# A nanobody against ribosomal protein bS6

The surface this nanobody covered was a patch of beta strands and an adjoining loop on bS6, a protein of the bacterial small ribosomal subunit.

The target sequence: MAENGRHEYELVYILHPDMDEEGILALNERLGQIVQEQQGEVTTTELWGRRTLAYPIQKHFEGHYVLHRFLLPPEATGEIDRFLRLNENVLRHLMLRLDK

The starting nanobody: EVQLQESGGGLVQAGGSLRLSCAASGRTDRIYFTGWFRQAPGKEREFVAEISLNGVNTYYADSVKGRFTISRDNAKNTVYLQMNSLKPEDTAVYYCAALKLDREVKGYWGQGTQVTVSS

Structure prediction before any mutation:
Amino acid sequence: MAENGRHEYELVYILHPDMDEEGILALNERLGQIVQEQQGEVTTTELWGRRTLAYPIQKHFEGHYVLHRFLLPPEATGEIDRFLRLNENVLRHLMLRLDK
Amino acid sequence: EVQLQESGGGLVQAGGSLRLSCAASGRTDRIYFTGWFRQAPGKEREFVAEISLNGVNTYYADSVKGRFTISRDNAKNTVYLQMNSLKPEDTAVYYCAALKLDREVKGYWGQGTQVTVSS
Repeated sequence: MAENGRHEYELVYILHPDMDEEGILALNERLGQIVQEQQGEVTTTELWGRRTLAYPIQKHFEGHYVLHRFLLPPEATGEIDRFLRLNENVLRHLMLRLDK
Repeated sequence: EVQLQESGGGLVQAGGSLRLSCAASGRTDRIYFTGWFRQAPGKEREFVAEISLNGVNTYYADSVKGRFTISRDNAKNTVYLQMNSLKPEDTAVYYCAALKLDREVKGYWGQGTQVTVSS
């Protein structure tokens, strides 16, 4: 178990290629607010930029890649998943628990 | 550095079932998404299904929803495609594909396995 019932997670998501920088930053900010509201803490944010995809996702051959790491109570992971699942600009996402 | 090997293809009658396997070997860390594409003769390669590394997120082409199920066994580094209620239109070479996310987006493809559905 991680500190105070929180575990470390890695989250990668791939965003619609037509999102502009302002939209990407706004999404990152909103995700950070949700993490904080769920008693978590974002520890890493990496913007990998627009990348060619090795195979198309939803018929798009490019996407914007973002990586986050955060501490989060495990019962709160569903809220992060729901936020990303409901956003039409999120093509794919994956949350992995890092502490074993 | 990553090799994908498909297996499980073959000839089956319409209405039948097949299970395809995609075994990954080599440097398989950070392969975050693995999926299946298919290509019929004279047609473009098309998306079939995809599964995330944690197995939670699955995606399907409309043409296979309800008939095909993607799953994975991480202990074996293997992704499966269970194909039920097969139709002649499902005849194609099925390719496994994987996305490795390691500061670069790298893609890997298998050699393909033939699926033939007879009426």

All structures and binding outcomes here were estimated by computer, and none was measured. Numbering runs sequentially along each chain and follows no antibody scheme.

At the start, the nanobody's CDR1 and CDR2 loops lay over the target strand from R92 to L96. CDR3 reached toward target W48 and Y65, and several binder residues surrounded Y55 in the target loop. A script chose the substitutions, and each mutant was built from the best design so far and compared with it.

## The target loop and its neighbors

We begin with E50M, in CDR2. The glutamate lay against target Y55 and R92, hydrogen bonding to the tyrosine and forming a salt bridge with the arginine. The predicted effect was negative, and E50 stayed. Methionine met target F61 instead, while binder F37 and A97 lost contact with Y55. With no carboxylate, it probably could not tie the target's loop and strand to the binder in the same way.

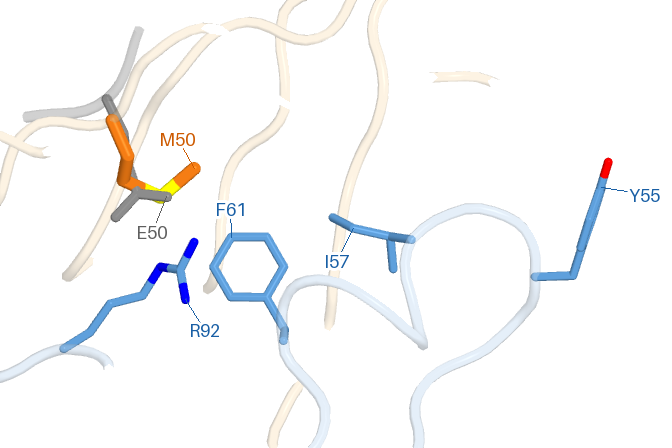
E50M is shown with the old side chain in gray, the new one in orange, and target Y55, I57, F61 and R92 in blue. In every panel, a dashed line is a polar contact in that particular model; some don't hold up in repeat predictions, and the text doesn't count them.

L101A shortened a CDR3 leucine that rested against target W48 and Y65. This had a negative predicted effect and was dropped. Alanine still reached W48 but no longer Y65, suggesting that leucine's length helped it span the aromatic rings.

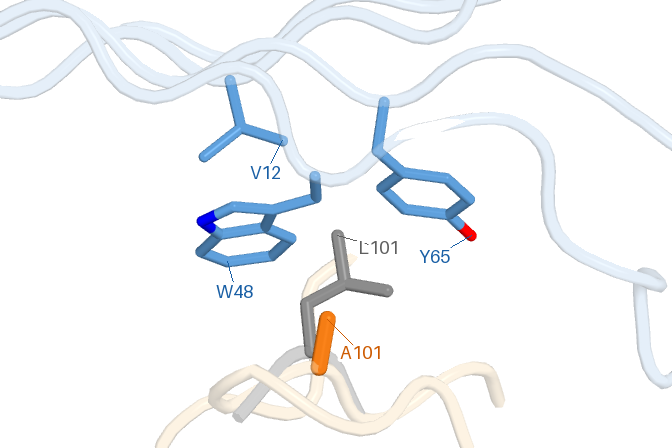
L101A appears with target V12, W48 and Y65.

Further along CDR3, K106T replaced a lysine that only grazed target A54. The predicted effect was positive, and the mutant became the best design so far. Threonine also just brushed A54, but binder R103 gained a backbone hydrogen bond to target R51. The benefit may have been indirect, with the short, branched residue helping CDR3 settle against the target.

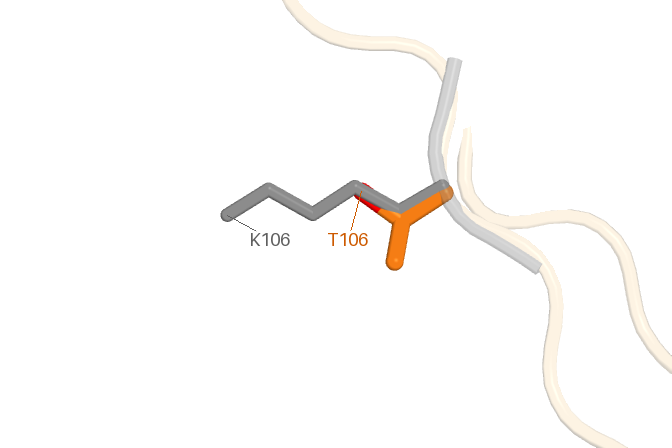
K106T is shown with no target residue close enough to draw.

A97G removed a methyl group at the base of CDR3 that sat against target Y55. Its predicted effect was negative, so alanine remained. Glycine hardly reached the tyrosine, and binder V105 lost contact with target R51. Even a methyl group can fill useful space, and glycine may also have loosened the backbone.

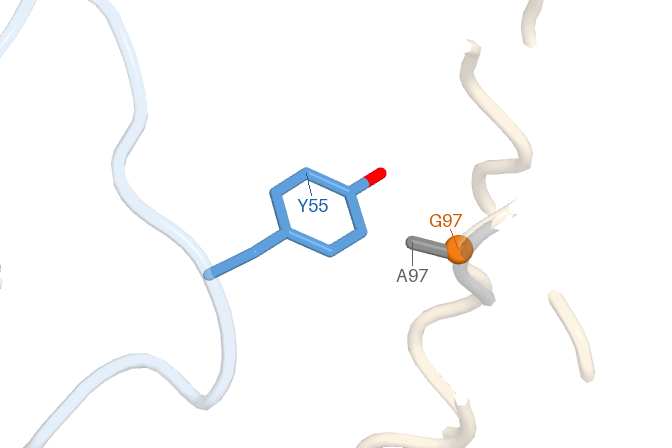
A97G is seen beside target Y55.

## Around target R92 and Y55

In CDR1, F33M exchanged a ring that lay across target R92, H93 and L94 for a flexible chain. The predicted effect was strongly negative, and the substitution was discarded. Methionine only skimmed target Y55 and R92, and binder Y32 and N54 lost their respective contacts with target V12 and L94. Hydrophobicity alone apparently could not replace a broad, flat ring.

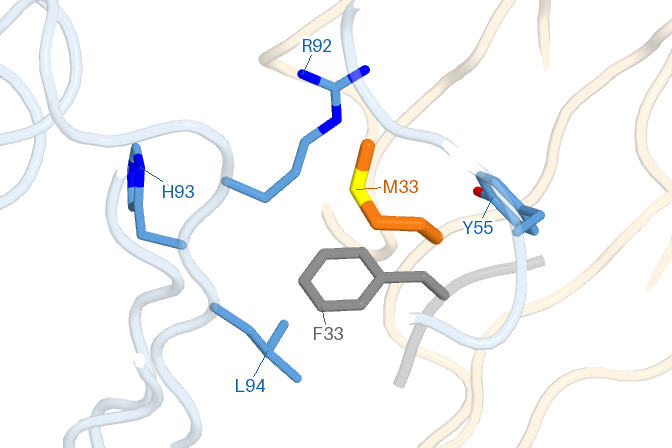
F33M is shown among target Y55, R92, H93 and L94.

S52R put arginine in place of a CDR2 serine that had only faint contact with target L94. The result was a large negative predicted effect, and serine was retained. The arginine lay against target R92, bringing like charges together. The nanobody also shifted, and its Y32 lost contact with target E10, V12 and L96. Repulsion and added bulk were both plausible causes.

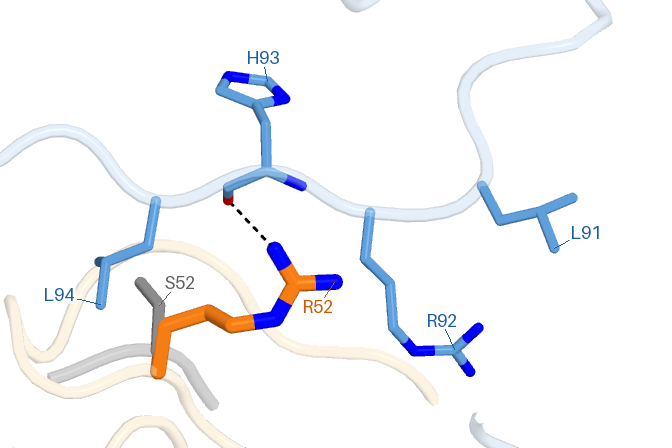
S52R appears alongside target L91, R92, H93 and L94.

A98V enlarged a CDR3 alanine that scarcely reached target Y55. Here the predicted effect was positive, and V98 was carried forward with T106. Valine itself only brushed target A54 and Y55, but binder L99 gained contact with target I57, and binder L101 with target W48. Binder N54 traded target L94 for L96, while contacts with target H93 and P56 were lost. The valine may have adjusted how CDR3 sat, though these mixed changes gave no clear explanation.

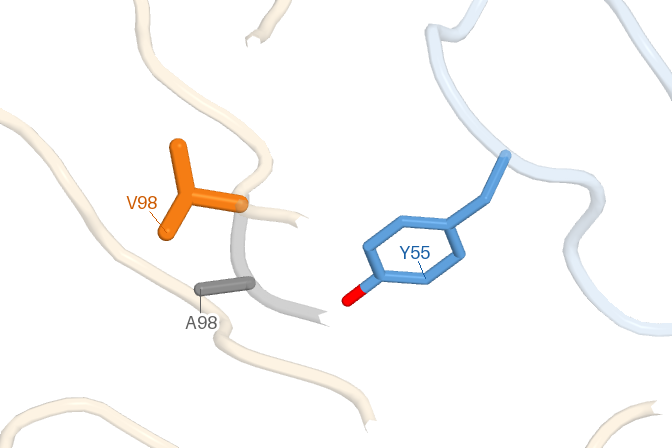
A98V is shown near target Y55.

F33D put a short, acidic side chain in place of the CDR1 ring, which now rested on target R92 and L94. The predicted effect was strongly negative, leaving phenylalanine in place. Aspartate made only glancing contact with target Y55 and R92, and formed no salt bridge with that arginine. A new salt bridge from binder R103 to target E46 did not compensate. As with methionine, the missing ring was the likely problem.

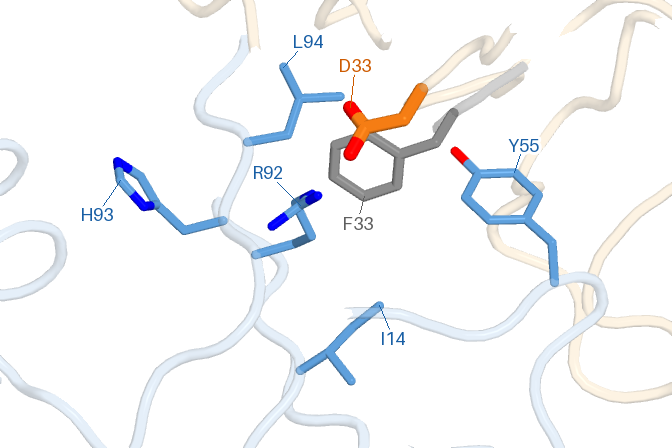
F33D is seen with target I14, Y55, R92, H93 and L94.

## The base of CDR3

A97L placed leucine where the binder's alanine met target Y55. This mutant had a strongly negative predicted effect and was set aside. No reliable binding arrangement emerged, so its contacts could not be read. One possibility was that leucine needed more room than the site offered.

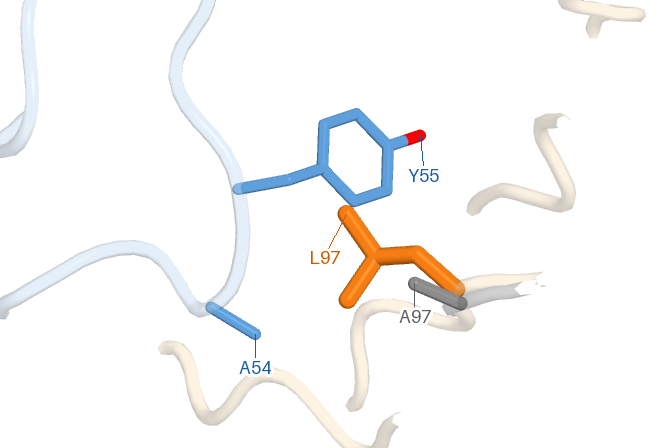
The A97L mutant is laid onto the earlier design's pose, with target A54 and Y55.

A97V made a smaller addition to the same alanine, next to the same tyrosine. Again the predicted effect was strongly negative, and alanine stayed. Valine kept the contact with target Y55, but binder L99 lost target A54 and I57, despite gains elsewhere. Branching so close to the backbone may have disturbed the fit around the target loop.

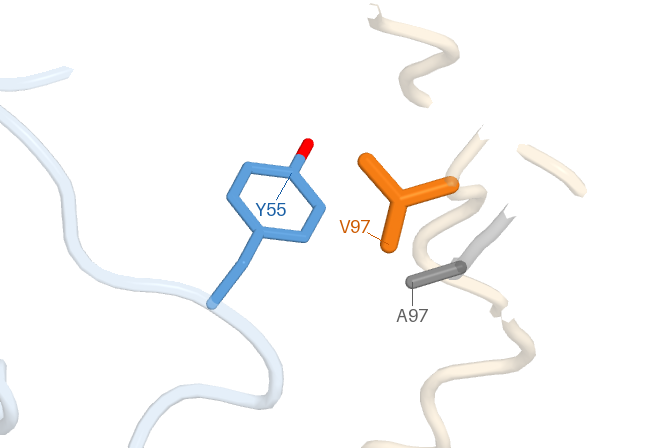
A97V appears next to target Y55.

With A97W, the methyl group facing target Y55 gave way to a large aromatic side chain. A strongly negative predicted effect ruled it out. The nanobody moved, and tryptophan lay against target I57 and F61. Binder F37 and E50 both came away from Y55, breaking the glutamate's hydrogen bond. Together with glycine, these mutants suggested a space about the size of alanine's side chain.

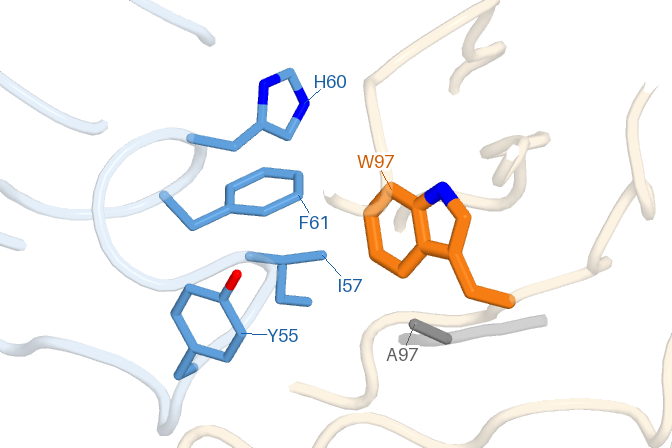
A97W is shown with target Y55, I57, H60 and F61.

L99V shortened a CDR3 leucine that nestled among target L53, A54, Y55 and I57. The predicted effect was large and negative, so leucine was kept. Valine held A54 and Y55 but missed L53 and I57, and binder D102 and T106 lost interactions with target R51. It probably lacked the reach to fill the curve of the loop.

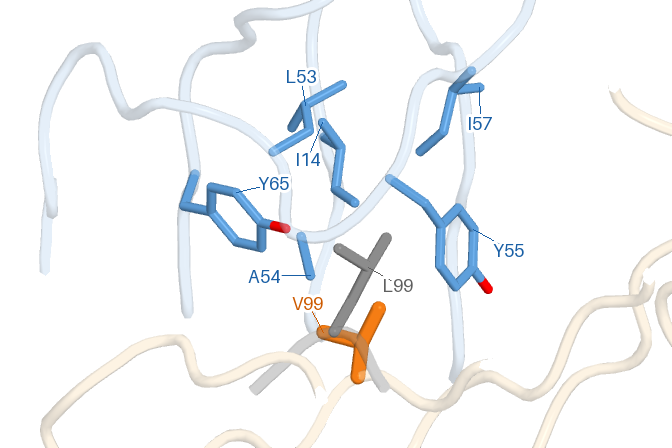
L99V is surrounded by target I14, L53, A54, Y55, I57 and Y65.

## Across the strands and the loop

In CDR2, N54M replaced an asparagine that touched target L96. Its predicted effect was strongly negative, and it went no further. The complex could not be modelled with confidence, leaving the cause uncertain. In the starting design, this asparagine had hydrogen bonded to the backbone of target M95, a role for which methionine would be poorly suited.

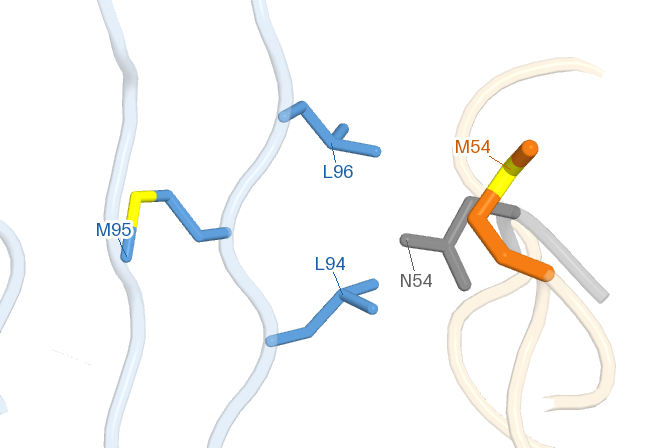
N54M appears with target L94, M95 and L96.

L99Y introduced tyrosine where the CDR3 leucine contacted target L53, A54, Y55 and I57. The predicted effect was strongly negative, and the best design so far was unchanged. There was no dependable placement of the nanobody to inspect. Valine had seemed too short here, and tyrosine may have been too large and rigid.

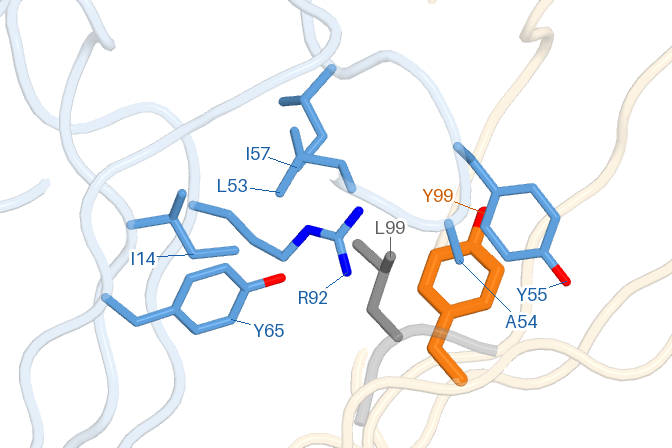
L99Y is shown with target residues including L53, A54, Y55 and I57.

Back in CDR1, Y32I replaced a tyrosine that hydrogen bonded to target E10 and lay over target V12, L94 and L96. The predicted effect was positive, and I32 joined V98 and T106. Isoleucine kept only V12 and L94, and binder F33 lost L94. Elsewhere, binder L101 reached target V12, binder F37 regained target P56, and binder R103 formed a salt bridge with target E46. A smaller hydrophobic residue may have let the rest of the nanobody sit better, outweighing the lost hydrogen bond.

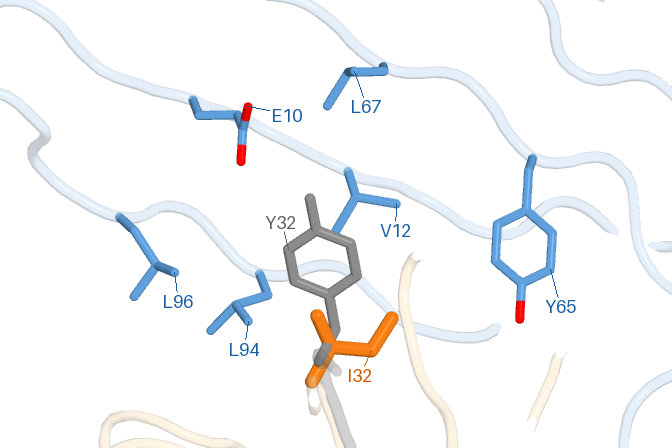
Y32I is seen among target E10, V12, Y65, L67, L94 and L96.

I32L moved the branch on that side chain, which touched target V12 and L94. The predicted effect was roughly neutral, so isoleucine stayed. Leucine met the same target residues. Elsewhere the binder gained hydrophobic contact, while its N57 lost a hydrogen bond to target R85. This patch seemed to accept either shape.

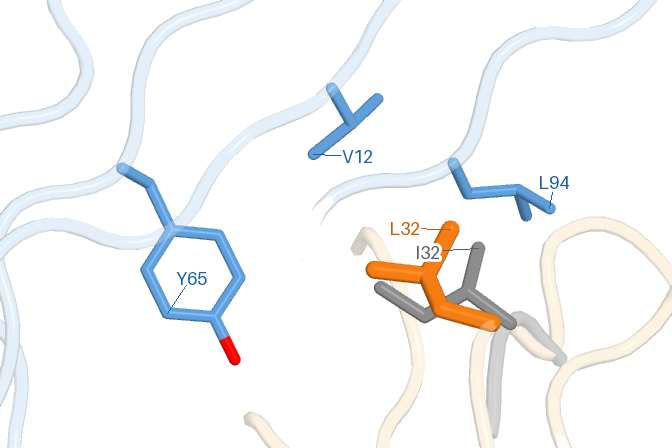
I32L appears beside target V12, Y65 and L94.

T106E replaced the CDR3 threonine, which by now leaned on target R51 and hydrogen bonded to the backbone of target T52 and A54. The substitution had a negative predicted effect and was not kept. Glutamate merely grazed A54, and framework residue W109 lost its own hydrogen bond to that backbone. Like the original lysine, glutamate was probably too long to tuck in here, whatever its charge.

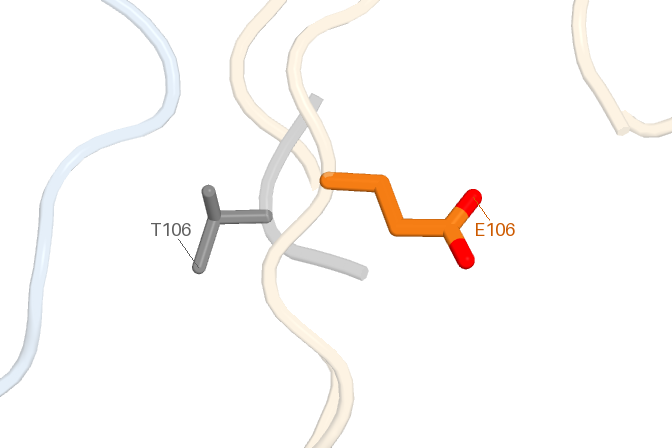
T106E is shown with the old binder laid onto the new pose and no target residue close enough to draw.

## The whole interface

The best design overall carried Y32I, A98V and K106T. Relative to the start, their combined predicted effect was strongly positive, and the interface was modelled with confidence.

Its sequence: EVQLQESGGGLVQAGGSLRLSCAASGRTDRIIFTGWFRQAPGKEREFVAEISLNGVNTYYADSVKGRFTISRDNAKNTVYLQMNSLKPEDTAVYYCAVLKLDREVTGYWGQGTQVTVSS

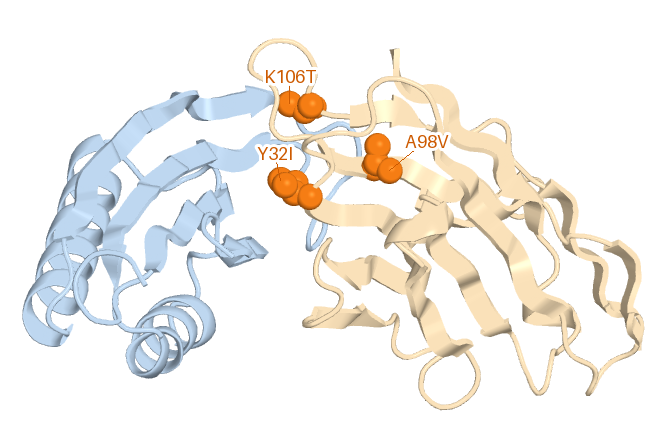
The final complex shows the target in pale blue and the binder in pale orange, with side chains that differ from the start as orange spheres.

So what did this target want from a binder? Around target Y55, the predictions favored a closely fitted enclosure, with alanine at binder position 97, leucine at 99, and a glutamate at 50 that also paired with target R92. Framework residues F37 and W109 completed it, though neither was varied. Over the strands, the predictions favored phenylalanine at binder position 33, isoleucine or leucine at 32, asparagine at 54, and a leucine at 101 long enough to span target W48 and Y65. They also favored valine at 98, probably as indirect support, and a short, hydrogen bonding threonine at 106.

The predictions disfavored growing or shrinking binder residues 97 and 99, removing the ring at 33, and swapping the polar groups at 50 or 54 for methionine. Long, charged side chains also fared poorly at 106, as did arginine at 52, where it met the like charge of target R92.